Scientist: Our target is guanylate kinase, the enzyme that passes a phosphate from ATP to GMP. What are we starting from, and how does it sit?

Target sequence: MAPVRDPRPIVISGPSGVGKGTLYGLLFQRHPDTFTLSVSHTTRGPRPGEQDGVHYHFVTKDEFLALKEKNGFVENAQFGDNFYGTSKQTIEEQNKKGKTVVLDIEVEGVKQIQAQKYPARYVFIAPPSEEELEKRLRGRGTEKEESIQKRLKQAKVELDYAKTGVHDITIVNDDLETAYKKLEDFIFNSPAQETPN
Starting binder: DFLRFADKLIYKARSFSPEELEEFRKKLIKRLKRLAEELEANGGKPNEQFFSEAFALFIVAYSLGFDIPEELEEFNRRAIMSYSVFRRSQ

This is the structural model for those sequences.
């Protein structure tokens, strides 16, 4: 099995509605044997059509907390009554299979990975402007103002964190193909981090 | 394939009037919601046409700057992951 060029995960973040999924989806379509989306652990039950080890690692709360106590996650979060997390083992297993792992996580997860100083490559996907993002979120103007303000507030949190300069690259997703080419160039032309002795 | 289909739709849509574009956006979002429902109803075992359509419509939506409801972003993620398994079974 060929070694992965760079074992560091690619951490992709950015506000809701900016097109992160479409960008990394193109990456997978154009490089089908090189990349994989991280399979997170979760304590929620599977929905119809979900498979263990494919969409999530479905685990009990006790199993999740045991892994957390062993410092087994690069990031984890609670949403409602359920826990979600990205395990170090999942990343390592995919690297052994010759795949680079892509993490699509929210800003709080990014902060956790950075605080641990876990080796990663950080990509932020930005809208063309905050004004353009707001226009997109308002659509026809039929959504409730409360919902729009909630989404704008979260987007501001994401954008403010990006302004602190912690990401390796910020890609403005104005034109999808242009944004994709910047993502691809960053991934394939950035210096690889050598494995420590 | 689905990339070429998406490109053709994007090119055509760029000539739409504001009213035509809004009608197109509504139809696209409605279709994506239907595809999300089909994934759940079929136990997550869709075919190549399902994935091609879903991916193309997401590319069209983001390329045209459409707002995508949060539940559909989760659907996109599920479709990407399901497609990887589907590809291996072919």
């Amino acid at each position: 099995m060929a070694p992965v060029r760079d074992p560091r995960p690619i951490v992709i973040s950015g506000p809701s509605g900016v097109g992160k999924g479409t960008l990394y989806g193109l990456l997978f379509q154009r490089h089908p044997d090189t990349f994989t989306l991280s399979v997170s652990h979760t304590t929620r039950g599977p929905r119809p059509g979900e498979q263990d080890g494919v969409h999530y690692h479905f685990v009990t709360k006790d199993e999740f907390l045991a892994l957390k106590e062993k410092n087994g996650f690069v990031e984890n979060a609670q949403f409602g009554d359920n826990f979600y997390g990205t395990s170090k083992q999942t990343i390592e297993e995919q690297n052994k299979k010759g795949k680079t792992v892509v993490l699509d996580i929210e800003v709080e997860g990014v902060k956790q990975i950075q605080a641990q100083k876990y080796p990663a490559r950080y990509v932020f996907i930005a809208p063309p402007s905050e004004e353009e993002l707001e226009k997109r979120l308002r659509g026809r103007g039929t959504e409730k103002e409360e919902s729009i303000q909630k989404r704008l507030k979260q987007a501001k949190v994401e954008l403010d964190y990006a302004k602190t300069g912690v990401h390796d690259i910020t890609i403005v997703n104005d034109d999808l193909e242009t944004a994709y080419k910047k993502l691809e160039d960053f991934i394939f032309n950035s210096p690889a981090q050598e494995t420590p002795n | 394939d689905f990339l070429r289909f998406a490109d053709k739709l994007i090119y055509k849509a760029r000539s739409f009037s504001p009213e035509e574009l809004e009608e197109f956006r509504k139809k696209l979002i409605k279709r994506l919601k239907r595809l999300a429902e089909e994934l759940e109803a079929n136990g997550g075992k869709p075919n190549e046409q399902f994935f091609s359509e879903a991916f193309a419509l997401f590319i069209v939506a983001y390329s045209l700057g459409f707002d995508i409801p949060e539940e559909l972003e989760e659907f996109n993620r599920r479709a990407i992951m399901s497609y990887s398994v589907f590809r291996r079974s072919q």

Colleague: The binder is a 90-residue minibinder, and helix 4 carries much of its interface. There, Ile80 packs on the target's Tyr24 and Phe28, Met81 covers Leu37, Val39 and His55, and Arg78 pairs with Glu50. From helix 3, Ile59 and Tyr62 pack around Thr22. In the loop between those helices, Asp67 forms a salt bridge with the target's Arg151 but also lies near its Glu143, a like charge. Every pose here is modelled, and every verdict on binding is a prediction resting on a score of that modelled interface, not a measurement.

Scientist: Start in helix 4, with Arg77→Lys and Phe86→Tyr. What happens?

Colleague: Predicted binding is stronger, so both edits are carried forward. The contacts don't explain it. Lys77 still packs on the target's Leu37 but loses Arg77's hydrogen bond to Tyr56, and residue 86 has no steady target contact before or after. Nor can we tell which edit helps.

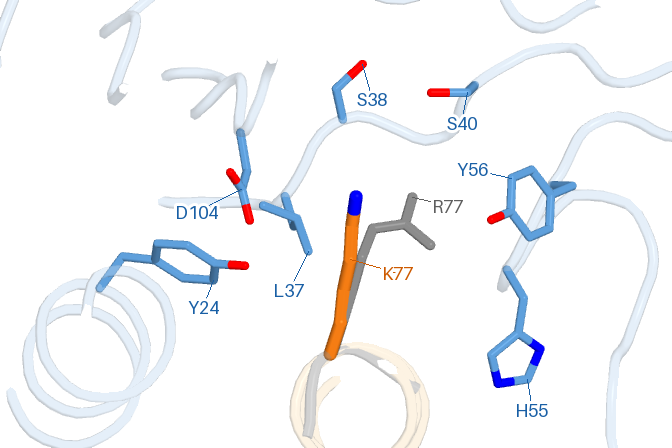
Close-up of Arg77→Lys near the target's Leu37, Tyr56 and Asp104, with the old side chain gray, the new one orange and the target blue. These views use one predicted model apiece and draw its polar contacts as dashes; a bond that most other predictions lack is treated as absent in the text.

Scientist: Next, Leu3→Val in helix 1 with Tyr62→Phe in helix 3.

Colleague: Predicted binding is about the same, and the running best stays as it is. Phe62 keeps Tyr62's packing on the target's Gly19 and Thr22 and adds Asn173 and Leu176. Val3 makes only slight contact, as Leu3 does. Presumably the aromatic ring matters more here than the hydroxyl.

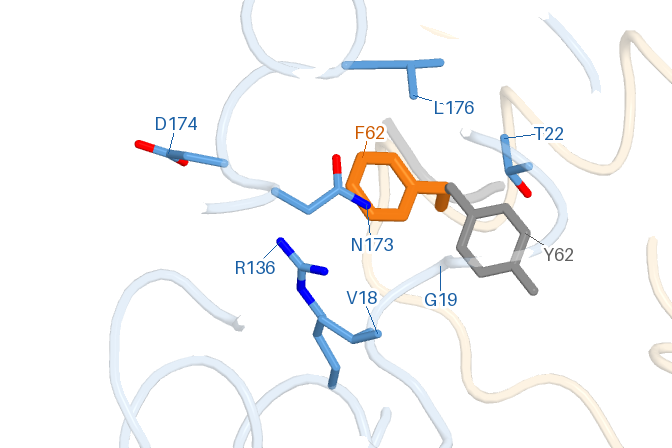
Close-up of Tyr62→Phe, with the target's Gly19, Thr22, Asn173 and Leu176 among the residues drawn.

Scientist: Now two more in helix 4: Glu70→Ala and Val85→Pro.

Colleague: Predicted binding is much weaker, so neither is kept. Val85 packs on the target's Val54, whereas Pro85 packs on Pro32 instead, and neighbouring Arg87 loses its own hold on Pro32. Residue 70 makes only slight contact either way. A likely reason is that proline fits poorly inside a helix, though the edits aren't separated.

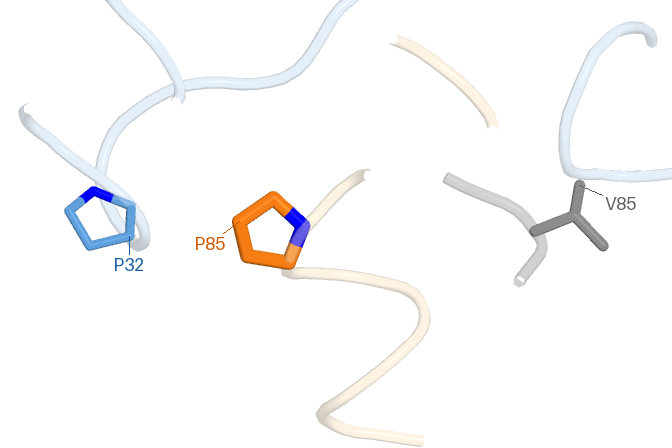
Close-up of Val85→Pro beside the target's Pro32, with the old binder laid onto the new pose.

Scientist: What about Phe58→Asn in helix 3 and Ser82→Thr in helix 4?

Colleague: This variant is also predicted to bind much more weakly, and the running best stands. Thr82 keeps Ser82's hydrogen bond to the target's His55, and residue 58 only brushes Thr22 before and after. The losses are elsewhere: Asp67 gives up its salt bridge with Arg151, and Arg87 its packing on Pro32. Perhaps a polar Asn replaces Phe58 badly within the binder itself.

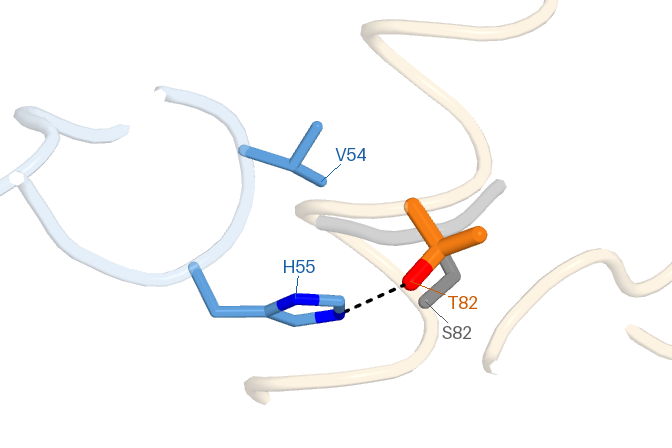
Close-up of Ser82→Thr near the target's Val54 and His55.

Scientist: Then a triple: Ile59→Thr in helix 3, Phe66→Arg in the loop and Glu74→Arg in helix 4.

Colleague: Weaker, by the prediction, and not carried forward. Ile59 packs on the target's Leu176, which Thr59 only grazes. Arg66 gains a hydrogen bond to the backbone of Asp174 but crowds Arg136, another positive charge. Glu74's slight contact with Tyr56 disappears. Swapping a greasy side chain for a smaller, more polar one at 59 may contribute, but three edits are mixed together.

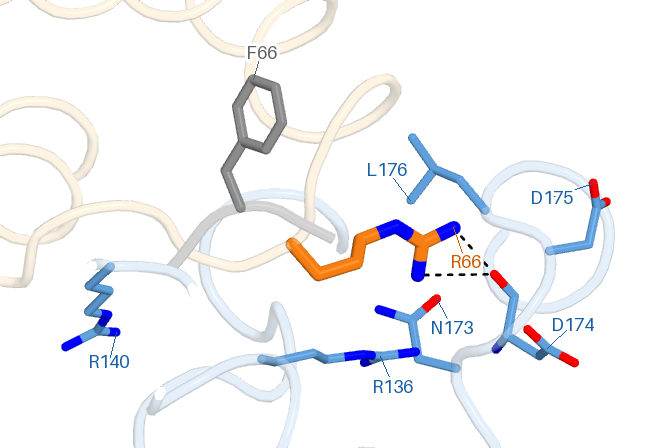
Close-up of Phe66→Arg, with the target's Arg136, Arg140 and Asp174 among the residues drawn.

Scientist: Try Arg25→Lys in helix 2 with Met81→Glu in helix 4.

Colleague: Predicted binding is much weaker, and the running best is unchanged. The modelled pose itself differs. Met81's packing on the target's Leu37, Val39 and His55 is gone, as is Arg25's on Arg140, and neither new residue has a steady contact. An acidic side chain is probably a poor substitute for Met81 on that largely greasy patch.

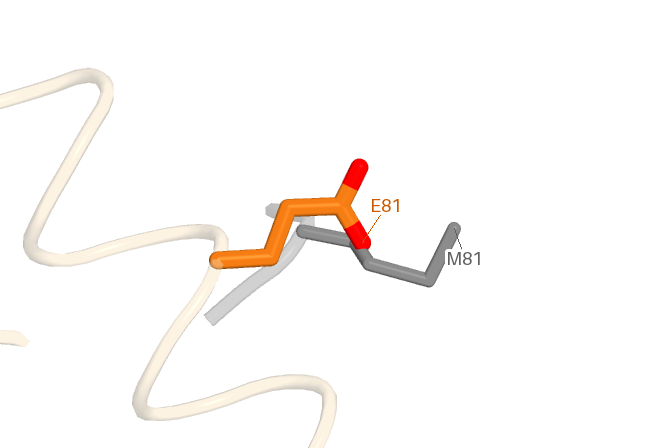
Close-up of Met81→Glu, with the old binder laid onto the new pose and no target residue close enough to be drawn.

Scientist: So is any charge bad at 81? Take Met81→Lys, together with Asp67→Asn in the loop.

Colleague: That pair leaves predicted binding about the same, so the running best keeps Met81 and Asp67. Lys81 still packs on the target's Leu37 and His55, and adds a hydrogen bond to the backbone of His55. Asn67 swaps the salt bridge with Arg151 for hydrogen bonds to Arg151, Glu143 and the backbone of Leu137. Lysine's long chain can plausibly cover greasy surface despite its charge.

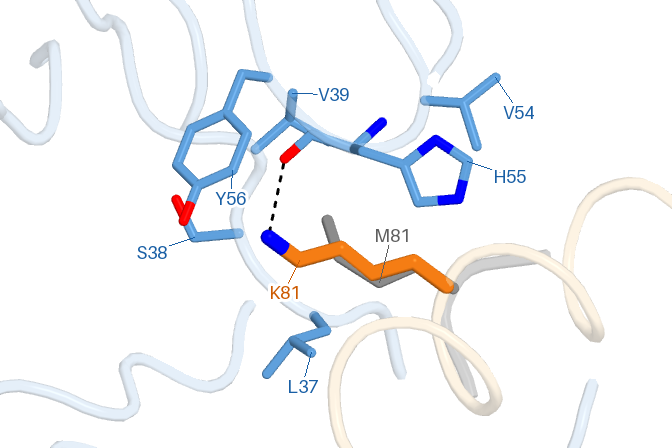
Close-up of Met81→Lys, with the target's Leu37, Val39, Val54 and His55 among the residues drawn.

Scientist: Keep Met81, then, and combine Asp67→Asn with Ser63→Gln in helix 3.

Colleague: Now predicted binding is much stronger, and both edits join the running best. Ser63 barely reaches the target's Leu176. Gln63 packs on it and hydrogen-bonds to the backbones of Asp174 and Leu176. Asn67 makes the same new bonds as in the previous variant, and being neutral, it should sit more easily beside Glu143. Since Asp67→Asn brings no gain alongside Lys81, Gln63 may matter a good deal, but neither edit is tested alone.

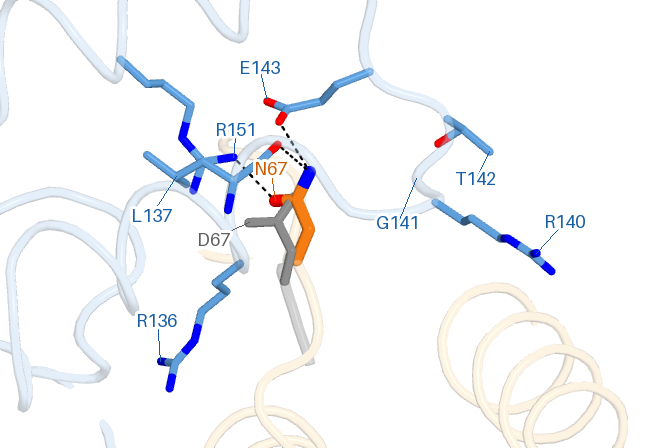
Close-up of Asp67→Asn, with the target's Leu137, Glu143 and Arg151 among the residues drawn.

Scientist: On that new background, consider Pro69→Met in the loop and Arg87→Asp near the end of helix 4.

Colleague: Much weaker, on prediction, so both are dropped. In the running best, Arg87 packs on the target's Pro32 and Pro69 lightly touches Thr142, Glu143 and Arg151. For the variant, the model doesn't place either new side chain reliably, so there are no new contacts to explain the drop.

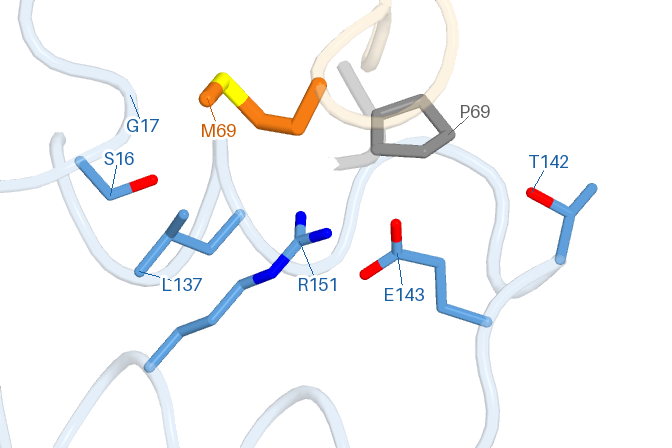
Close-up of Pro69→Met, with the target's Thr142, Glu143 and Arg151 among the residues drawn.

Scientist: How about Glu22→Tyr in helix 2 and Lys77→Asp in helix 4?

Colleague: The prediction is much weaker binding, and the running best holds. Lys77 packs on the target's Leu37. Asp77 loses that and faces Asp104, so repulsion between like charges is a reasonable suspicion. Tyr22 also touches Arg140 less than Glu22 does, and the whole pose shifts, which blurs the share of each edit.

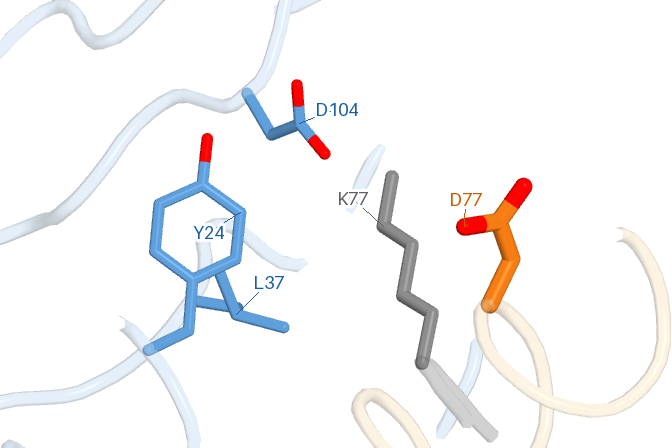
Close-up of Lys77→Asp near the target's Tyr24, Leu37 and Asp104.

Scientist: Back to two earlier positions, with Phe58→Ala and Arg87→Asn.

Colleague: Predicted binding falls a long way, becoming much weaker, and neither edit is kept. Asn87 loses Arg87's packing on the target's Pro32, perhaps because it is shorter. Residue 58 again makes only slight contact with Thr22, but nearby Tyr62 loses its packing on Gly17 and Thr22. Either edit could be responsible.

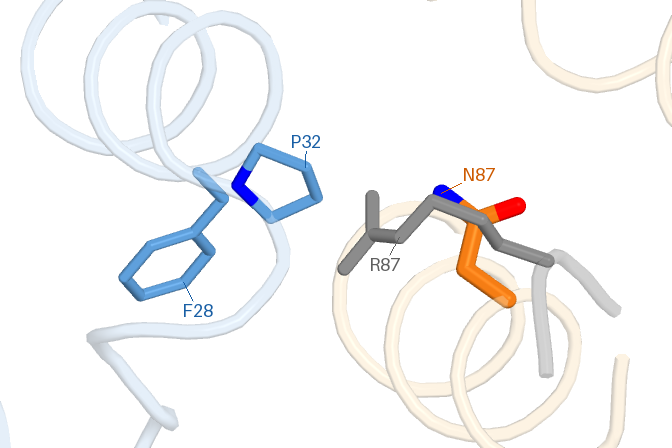
Close-up of Arg87→Asn near the target's Phe28 and Pro32.

Scientist: Next is an aromatic swap in the loop, Phe66→Trp, with Tyr83→Met in helix 4.

Colleague: This one comes out weaker in the prediction, though not drastically, and the running best stays. Tyr83 packs on the target's Gln29, and Met83 has no steady contact there. Trp66 loses even the slight touch Phe66 has on Arg136. Losing the flat aromatic ring at 83 may be part of the cost.

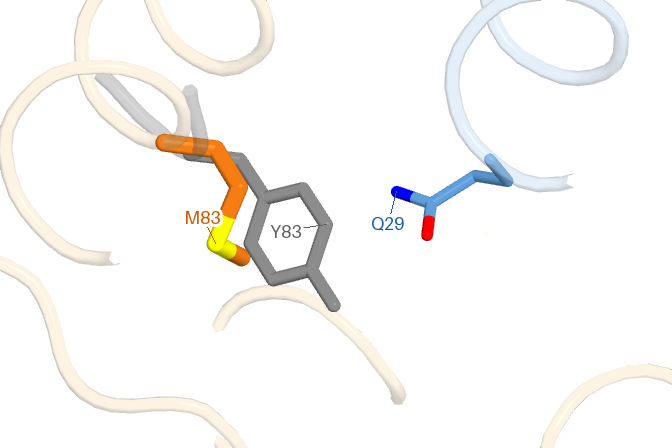
Close-up of Tyr83→Met beside the target's Gln29.

Scientist: And Ile80→Phe with Arg87→Glu, both in helix 4?

Colleague: Predicted binding is much weaker, so the running best is untouched. Ile80 packs on the target's Gly21, Tyr24, Gly25 and Phe28, while Phe80 keeps only Gly25. The bulkier ring probably fits that pocket less well. Glu87 also loses Pro32, so the blame may be shared.

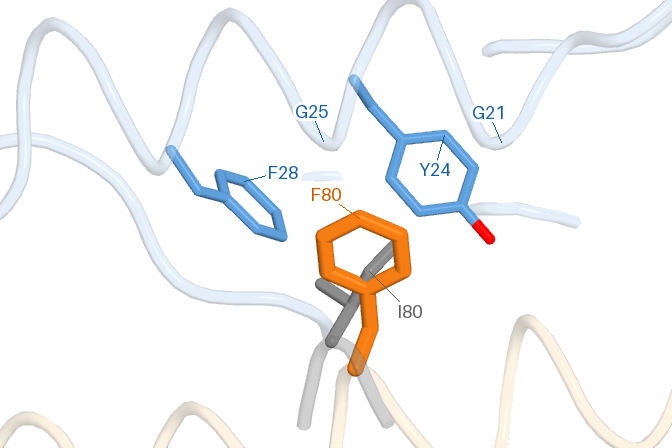
Close-up of Ile80→Phe near the target's Gly21, Tyr24, Gly25 and Phe28.

Scientist: Let's look at Arg78→Tyr and Tyr83→Pro, also in helix 4.

Colleague: Again much weaker by prediction, and neither goes forward. Tyr78 looks sound: it keeps Arg78's packing on the target's Glu50 and His55 and adds a hydrogen bond to Glu50. Pro83, however, loses Gln29, and Gln63 loses its bond to the backbone of Leu176. Proline within the helix is the likelier culprit, but that is an inference.

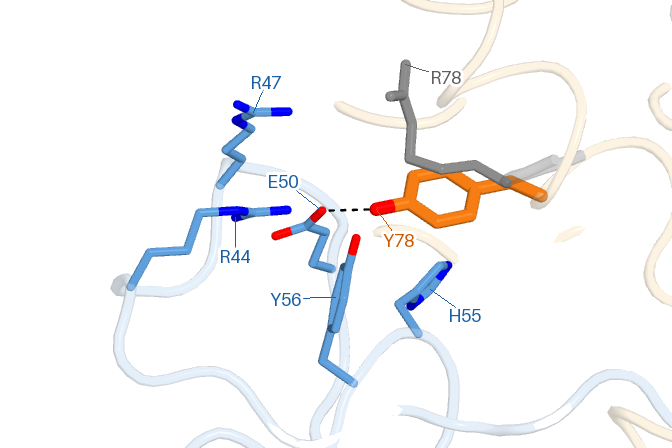
Close-up of Arg78→Tyr, with the target's Arg47, Glu50 and His55 among the residues drawn.

Scientist: Another triple: Tyr62→Ser in helix 3, Pro69→Tyr in the loop and Met81→His in helix 4.

Colleague: Much weaker predicted binding, and all three are left out. The running best has Tyr62 packed on the target's Gly17, Val18, Gly19 and Thr22, and Met81 on Leu37, Val39 and His55. The model gives no trustworthy placement for the replacements. Serine is far too small to stand in for tyrosine, which may count, but the edits can't be untangled.

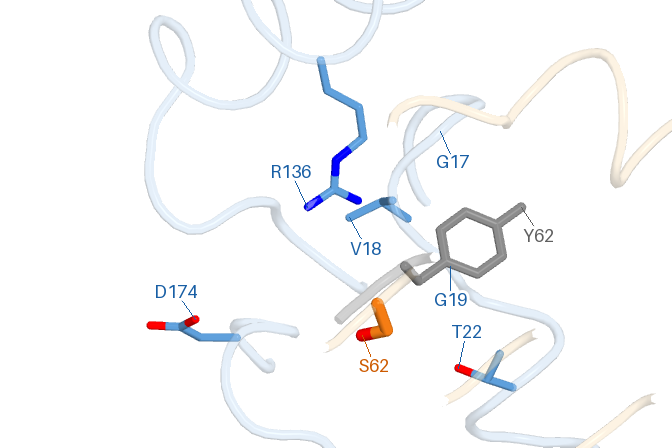
Close-up of Tyr62→Ser, with the variant laid onto the earlier design's pose and the target's Gly17, Val18, Gly19 and Thr22 among the residues drawn.

Scientist: Now Tyr11→Glu in helix 1, with Asn76→His and Arg78→Phe in helix 4.

Colleague: Predicted binding is stronger, and all three edits enter the running best. His76 packs on the target's Gly21 and Thr22, which Asn76 barely meets. Phe78 keeps Glu50 and His55, adds Gly49, and removes a positive charge from beside Arg47, a plausible benefit. Tyr62 also gains contacts with Leu23 and Asn173 and a hydrogen bond to the backbone of Asp174. Residue 11 has no steady contact either way, and the gain can't be divided among the three.

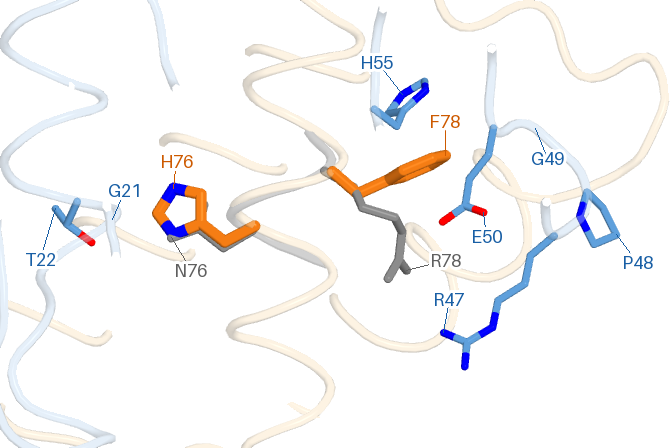
Close-up of Arg78→Phe and Asn76→His, with the target's Gly21, Thr22, Arg47, Gly49, Glu50 and His55 among the residues drawn.

Scientist: With Phe78 in place, what do Tyr62→Ile and Phe78→Ile do?

Colleague: They make predicted binding much weaker, so Tyr62 and Phe78 remain. Ile62 keeps only Gly19 on the target, losing Thr22, Leu23, Asn173, Leu176 and the bond to Asp174's backbone. Ile78 loses just Gly49. The larger loss is at 62, where isoleucine lacks the aromatic ring, though the edits come as a pair.

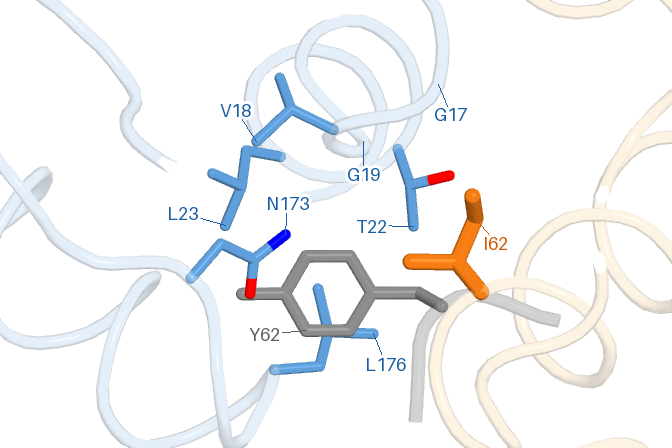
Close-up of Tyr62→Ile, with the target's Gly19, Thr22, Leu23, Asn173 and Leu176 among the residues drawn.

Scientist: And Phe78→Val, paired with Glu70→Ala?

Colleague: About the same predicted binding, so the running best doesn't change. Val78 packs only on the target's His55, without Gly49 and Glu50. Ala70 gives up Glu70's hydrogen bond to Ser16 and packs on Arg151 instead. Neither set of lost contacts seems essential, unless one edit offsets the other.

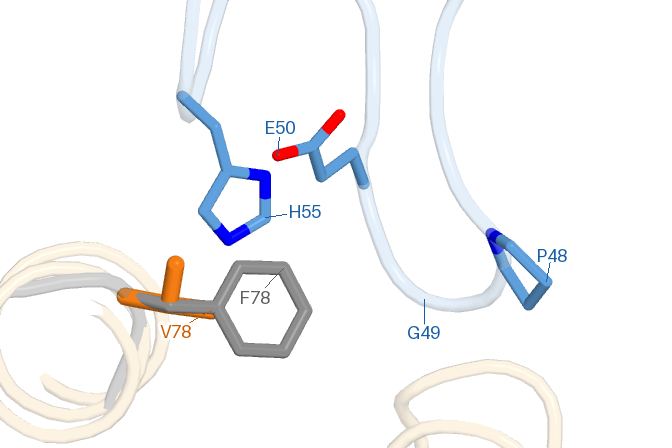
Close-up of Phe78→Val near the target's Pro48, Gly49, Glu50 and His55.

Scientist: Which design is the overall best, then?

Colleague: The one carrying Tyr11→Glu, Ser63→Gln, Asp67→Asn, Asn76→His, Arg77→Lys, Arg78→Phe and Phe86→Tyr. Its predicted binding is much stronger than the starting design's, and its modelled interface is confident.

Final binder: DFLRFADKLIEKARSFSPEELEEFRKKLIKRLKRLAEELEANGGKPNEQFFSEAFALFIVAYQLGFNIPEELEEFHKFAIMSYSVYRRSQ

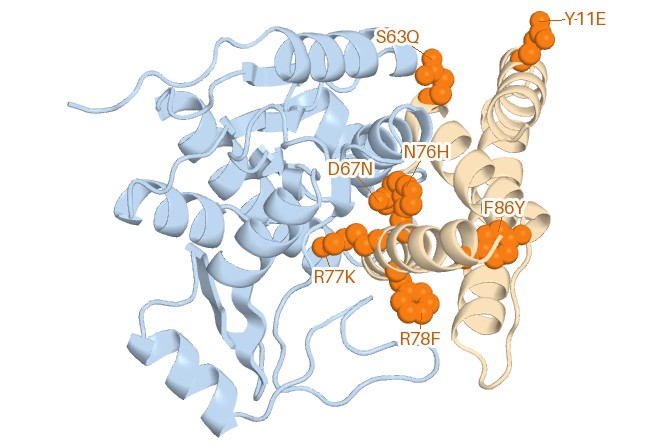
The whole final complex, target pale blue and binder pale orange, with the side chains that differ from the start shown as orange spheres.

Scientist: What does this target want from a binder?

Colleague: The predictions favor a helix 4 that lays greasy side chains along the target. Keep Ile80 against Tyr24 and Phe28; the one larger ring tried there does badly, in company with another edit. At 81, use a long side chain that covers Leu37 and His55: Met works and Lys is tolerated, while Glu and His appear only in much weaker variants. At 78, Phe and Val score alike beside His55.

On helix 3, keep an aromatic at 62, since Tyr and Phe hold up while Ser and Ile appear in much weaker variants. Phe58 also looks worth keeping, despite its slight target contact. Polar side chains suit the neighbouring edge: Gln63 for the backbones of Asp174 and Leu176, and Asn67 between Glu143 and Arg151.

Keep a basic residue at 77, near Asp104, and Arg87, which packs on Pro32 and pairs with Asp33 in the final model. Asp, Asn and Glu at 87 all occur in much weaker variants, always with a second edit. Avoid proline at 83 and 85 within helix 4, and acidic residues at 77, 81 and 87. Most of these edits are tried in combination, so treat each lesson as a lead to test alone.